The binder covers a surface of cytochrome c oxidase subunit II from Paenibacillus that is made mostly of loops, including a stretch rich in proline, glycine and cysteine, with basic side chains nearby on strands and a helix. The binder is a 66-residue miniprotein that meets this surface with its second and fourth helices.

Target sequence: MKKRMFSLIAGALLLILAACTRESGQANNEEANKPVPEAETQLVVKAVNYEFDQKVYHLKAGVPVQITLDNEDGNHGLRIPELGVKLDQAQPSTVITPDKAGEYEMSCSIPCGPGHKAMKAQVIVE

Starting binder: PYFFYHYFPFPGATPQIFAGADQYFDRHPRLRRRFMRRLERRPPRSEEDFERRFYDFMDDVEREAQ

The two are predicted to dock like this:
């Protein structure tokens, strides 16, 4: 910290410039702002009582995906905790970019009926 | 549409946490009454607690049907 931080801070103000970057920072954040989702892919997960429409879903590491919960029957949620995904009727869609390959569990995020506990699927990021 | 939310509003509760259970139990009022009795005796304190209590209740119902 000391090694560069404070001295650079003196100059860094100028790099506000850089600040322009932040200044306003958010101002020109295209991806976020014009969210083209930059979801290069989309995943629609359909839910019925009491299952998701696939047992296994595949995502690519580093590729933005828009995940959308589609409740076709019943009132379910969707969570993939290790990827930070939690959807319900109030927030039925999100865009994530999974960065770590692996296998992750998807499950229903809200109690929905007798099949709630077993309502699971696997998400493979590769 | 807000049955459990009206009776058990723990900190952080939202209607969506309960919406699936509301919809299911609207069609199963005897089971709703049983589940309500458990929750009245010990109100759920969190979303995770509500889900766990729901799991346990449904397991009991399933075993009784065996």
């Amino acid at each position: 910290m000391k090694k560069r931080m404070f001295s650079l801070i003196a100059g860094a103000l100028l790099l506000i410039l850089a600040a322009c970057t932040r200044e306003s920072g958010q101002a020109n954040n295209e991806e976020a702002n014009k969210p083209v989702p930059e979801a290069e892919t989309q995943l629609v997960v359909k839910a019925v009582n009491y299952e998701f429409d696939q047992k296994v879903y595949h995502l690519k590491a580093g590729v933005p995906v828009q995940i959308t919960l589609d409740n076709e029957d019943g009132n379910h949620g969707l969570r993939i905790p290790e990827l930070g995904v939690k959807l319900d009727q109030a927030q039925p869609s999100t865009v994530i970019t999974p960065d770590k390959a692996g296998e992750y569990e998807m499950s229903c995020s809200i109690p929905c009926g007798p099949g709630h506990k077993a309502m699971k699927a696997q998400v493979i990021v590769e | 549409p807000y049955f459990f939310y009206h009776y058990f509003p723990f900190p952080g509760a939202t209607p969506q946490i309960f919406a699936g259970a509301d919809q299911y139990f609207d069609r199963h009022p005897r089971l709703r009454r049983r589940f309500m009795r458990r929750l009245e005796r010990r109100p759920p304190r969190s979303e995770e607690d509500f889900e766990r209590r729901f799991y346990d209740f449904m397991d009991d119902v399933e075993r009784e049907a065996q």

All structures and effects described here come from comparing computed models, not from measurement. Each variant is built on and judged against the reference, the best design up to that point.

A19→E + F54→Y + D59→V is predicted to be strongly deleterious. In the starting binder, A19 grazes target N75, F54 lies against target P111, G113 and H116, and D59 forms a salt bridge with target K117. The variant cannot be placed reliably on the target. A buried hydroxyl or the lost charge pair could be responsible, but the swaps cannot be separated.

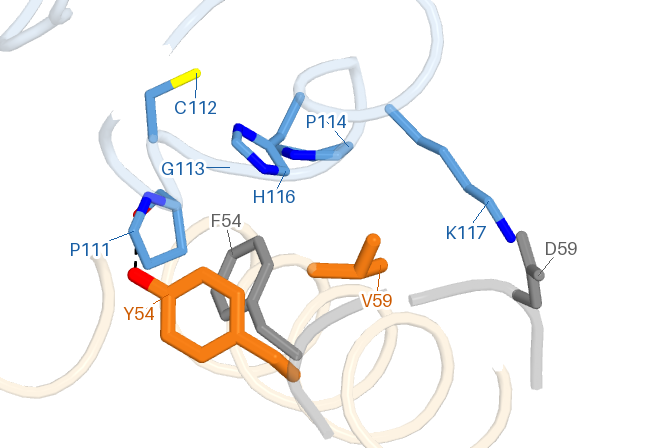
F54→Y and D59→V, with old side chains in gray, new ones in orange, and target P111 to P114, H116 and K117 in blue. In every panel, a dashed line is a polar contact in that particular model; some don't hold up in repeat predictions, and the text doesn't count them.

E51→L comes out far behind in the prediction. Binder E51, on helix 4, makes a salt bridge with target R79, hydrogen-bonds to H116 and touches P111. Leucine can make neither polar interaction, which probably explains why no dependable complex emerges.

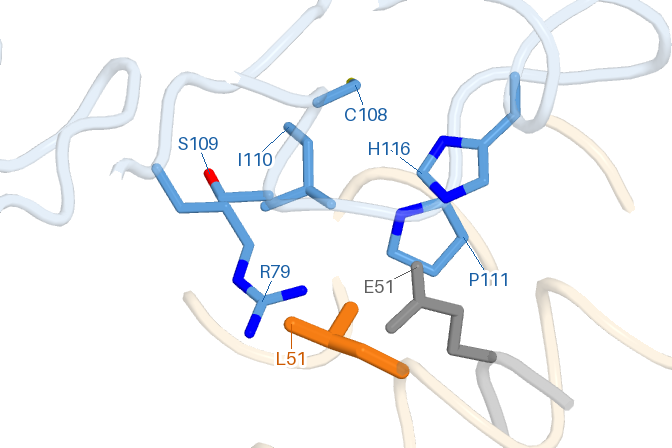
E51→L beside target R79, C108 to P111, and H116.

A21→Y is predicted to impair binding severely. Binder A21, on helix 2, shares a backbone hydrogen bond with target P111, and with tyrosine the docking becomes uncertain. That bond needs the two main chains close together, so there may be no room for a ring.

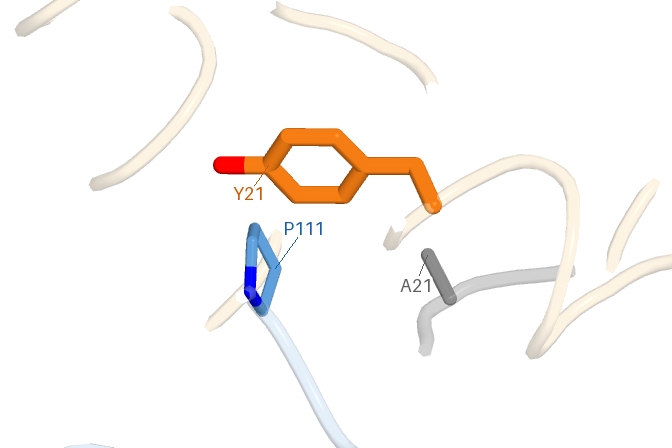
A21→Y next to target P111.

M58→W is predicted to improve binding, and this variant becomes the reference. On helix 4, both methionine and tryptophan rest on target G113 and P114. The partners are unchanged, but a broad, flat indole plausibly covers the exposed glycine backbone and the proline ring more fully than a thin, flexible chain.

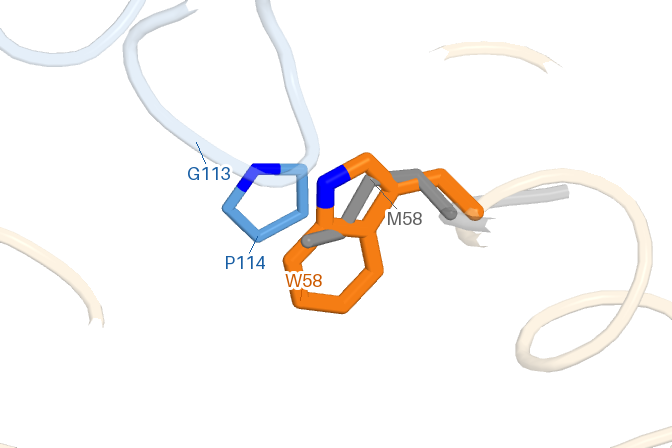
M58→W with target G113 and P114.

I17→F comes out far ahead in the prediction and joins W58 in the reference. On helix 2, isoleucine only brushes target I110 and P111, whereas phenylalanine sits against P111. Aromatic rings pair well with proline, and this apparently outweighs two lost contacts: binder Q16 with target D88, and binder E51 with target P111.

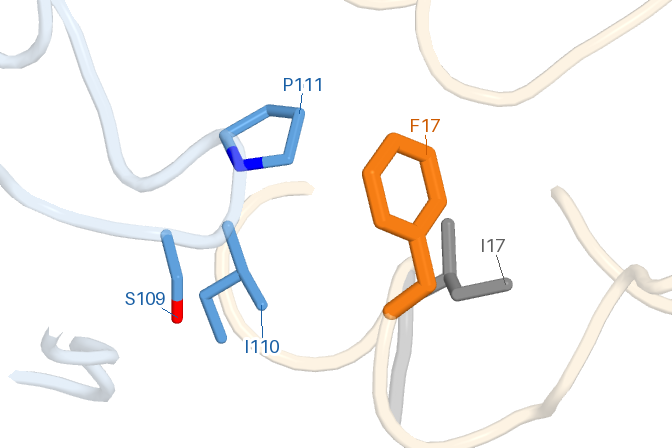
I17→F alongside target S109, I110 and P111.

W58→K is predicted to be very harmful. The indole over target G113 and P114 gives way to a flexible, charged chain, and the binder has no trustworthy placement. Neither target residue offers lysine a countercharge, so burying it there is probably costly.

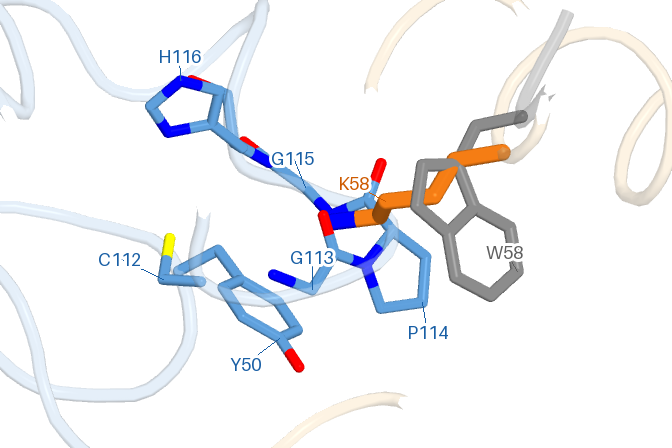
W58→K, with the variant overlaid on the earlier design's pose, near target Y50 and C112 to H116.

Q16→E is predicted to be neutral, so the reference keeps Q16. Either side chain on helix 2 touches target A90. The two are similar in size and shape, and this contact seems indifferent to the added charge.

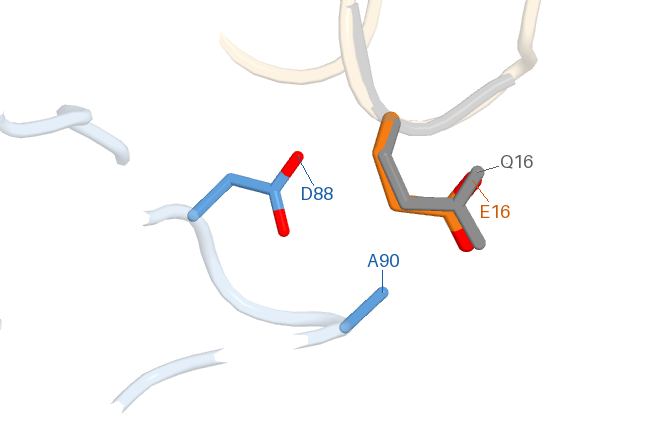
Q16→E near target D88 and A90.

Q23→Y + F50→D + E51→W is predicted to diminish binding sharply. Binder Y23 keeps the contact with target G74 and adds N75, but D50 and W51 find no stable partner, giving up F50's contact with target P111 and E51's bonds to target R79 and H116. The salt bridge from binder E47 to target K86 also goes, and binder F54 leaves target G113 and H116. New contacts from binder W58 to target P111 and C112, and from binder E62 to target P114, evidently do not compensate.

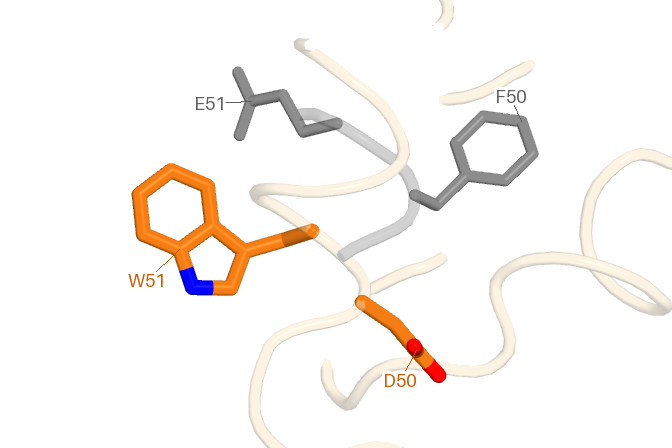
E51→W and F50→D, with the old binder superimposed on the new pose and no target residue near enough to draw.

A21→W is predicted to be highly deleterious. As with tyrosine, a bulky ring replaces the alanine whose backbone bonds to target P111, and no convincing binding mode results. Both outcomes suggest that space here is tight.

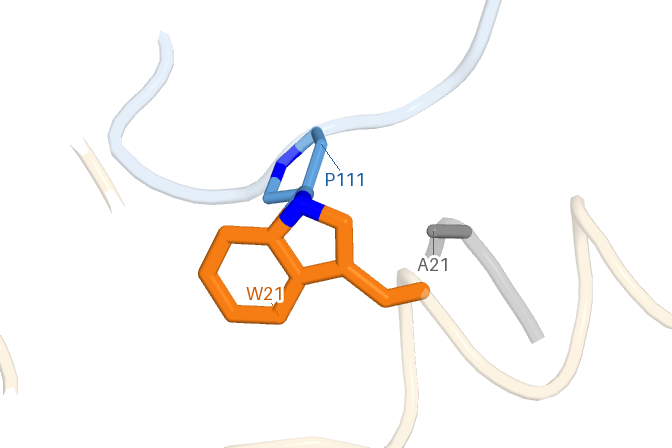
A21→W beside target P111.

F50→S falls far behind in the prediction. Binder F50, on helix 4, leans on target P111, and with serine the model cannot settle on an arrangement. A small polar group probably leaves a gap in the nonpolar cover around the proline, as aspartate may have done earlier.

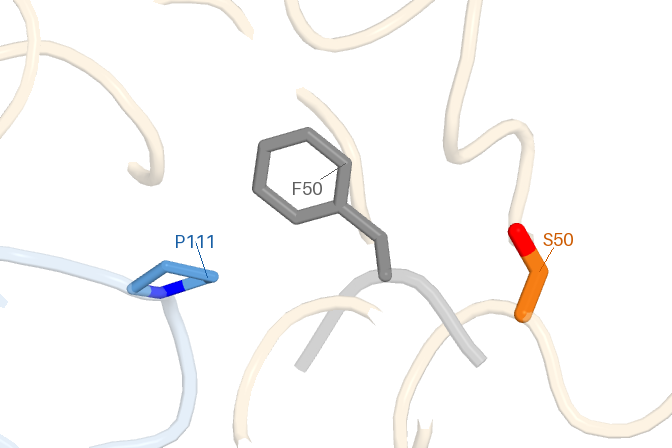
F50→S and target P111, with the variant superimposed on the earlier design's pose.

Y24→P + F54→A + D59→A is predicted to impair binding greatly. In the reference, Y24 covers target G113 and P114, F54 spans target P111, G113 and H116, and D59 only skims target K117. The variant's position on the target is unresolved. It loses two aromatic rings, and proline may also distort helix 2, but each swap's share is unknown.

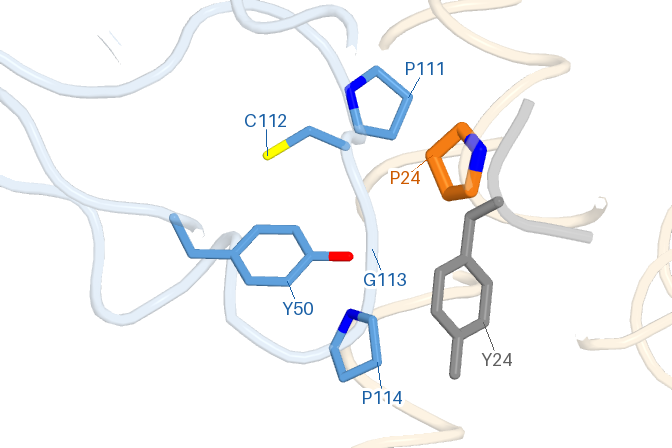
Y24→P with target Y50 and P111 to P114.

E47→K + E51→A + Y55→H is predicted to be very harmful. Binder K47 puts a positive charge near target K86, where there was a salt bridge, and A51 loses the links to target R79 and H116. Binder H55 still meets target H116 and K117, and binder F54 gains target C112. Losing two charge pairs is a likely cause, though no swap is isolated.

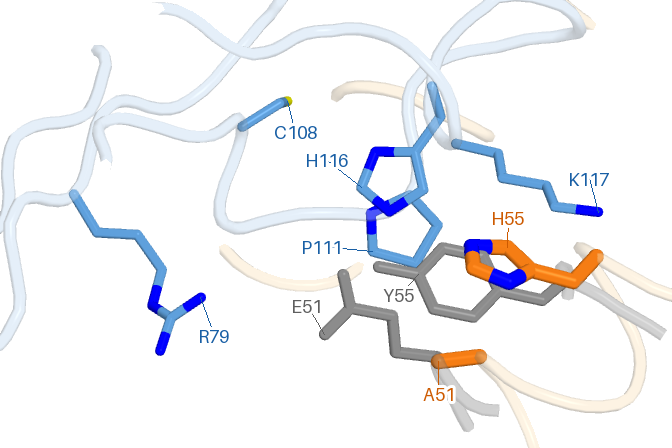
Y55→H and E51→A among target R79, C108, P111, H116 and K117.

E51→W on its own comes out far behind in the prediction. The tryptophan lies along target S109, I110, P111 and H116, but lacks glutamate's salt bridge to R79 and hydrogen bond to H116. Binder Y55 picks up a hydrogen bond to target H116, while binder F54 loses contact with that histidine and binder E47 loses its bridge to target K86. As with leucine, nonpolar bulk seems a poor substitute for a well-paired carboxylate.

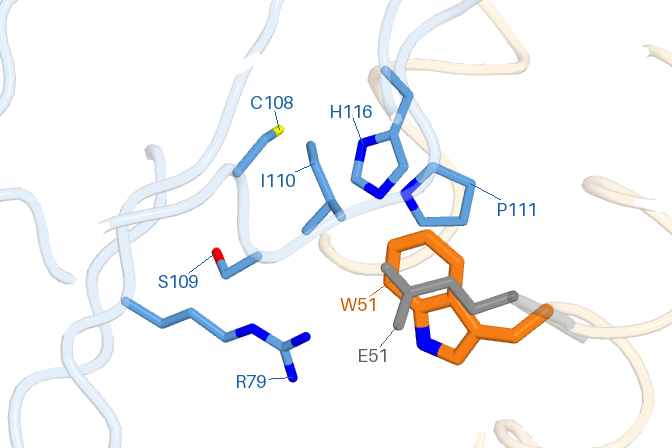
E51→W beside target R79, C108 to P111, and H116.

F17→L + A19→S + G20→A is predicted to diminish binding greatly. Binder S19 gains a hydrogen bond to target N75, and A20 presses on target N75, I110 and C112, which glycine hardly reaches. Binder L17, like the original isoleucine, only grazes target I110 and P111. Losing the ring fits the earlier result at position 17, although crowding by A20 could also contribute.

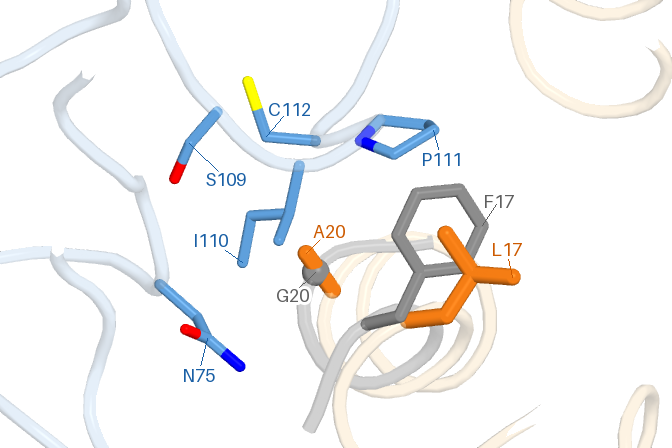
G20→A and F17→L with target N75 and S109 to C112.

W58→H is predicted to be strongly deleterious. Histidine still lies on target G113 and P114, and binder F54 gains target C112, so the contacts alone do not explain the loss. Taken with methionine, tryptophan and lysine, the result suggests that nonpolar area matters more here than simply having a ring.

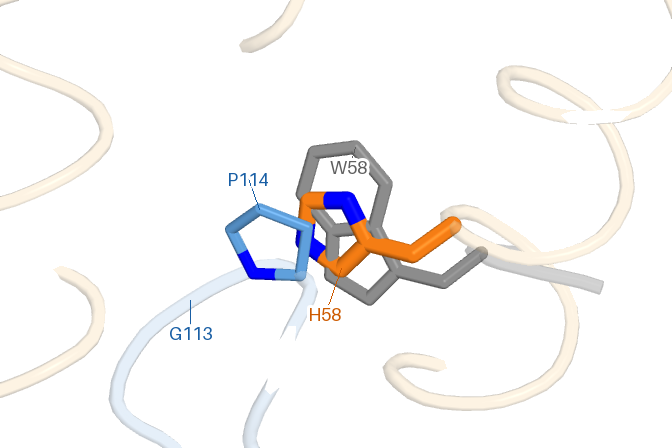
W58→H next to target G113 and P114.

Q16→E + Q23→E + Y55→D is predicted to be beneficial, and all three swaps enter the reference. Binder E16 touches target D88 as well as A90, E23 makes only glancing contact with target G74 and N75, and D55 keeps target K117 but leaves H116. Binder E51 regains target P111. Since Q16→E alone is neutral, the gain presumably involves the other swaps or the combination. Extra negative charge may suit the target's basic side chains, though none of the new residues forms a salt bridge.

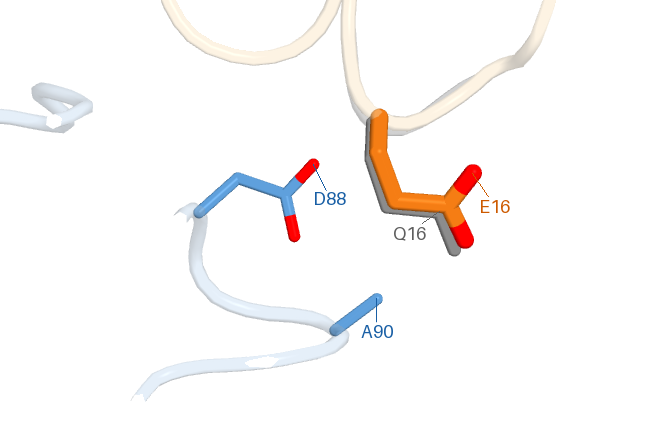
Q16→E with target D88 and A90.

The best design overall carries Q16→E + I17→F + Q23→E + Y55→D + M58→W. It comes out far ahead of the start in the prediction, and its interface is modelled with confidence.

Final binder: PYFFYHYFPFPGATPEFFAGADEYFDRHPRLRRRFMRRLERRPPRSEEDFERRFDDFWDDVEREAQ

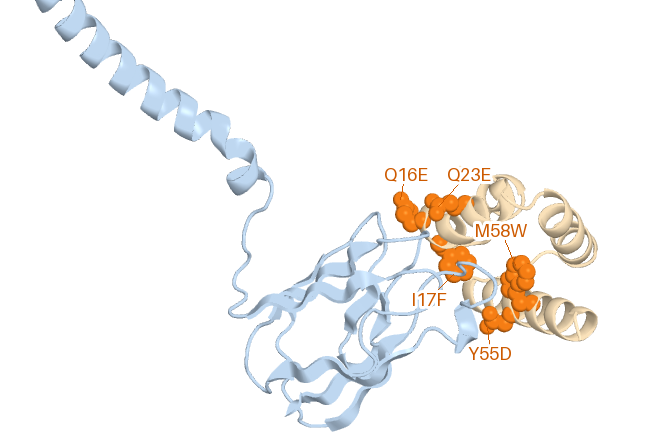
The final complex, with the target in pale blue, the binder in pale orange, and side chains that differ from the start as orange spheres.

The predictions favor a binder that covers the target's P111 to P114 loop with aromatic side chains: F17, F50 and F54 around P111, and Y24 and W58 over G113 and P114. Single swaps support this at binder positions 17, 50 and 58, while the case for 24 and 54 rests on contacts and combined swaps. Binder position 21 is best kept small, so that its backbone can reach target P111.

Around this core, the predictions favor acidic side chains. The clearest is binder E51, paired with target R79 and H116. Binder E47 opposite target K86, and binder D55 and D59 by target K117, fit the pattern but are not tested singly. The changes to avoid are bulk at 21, small or polar residues at 50, polar or charged ones at 58, giving up the ring at 17, and trading the carboxylate at 51 for a nonpolar group, even one that touches more of the target.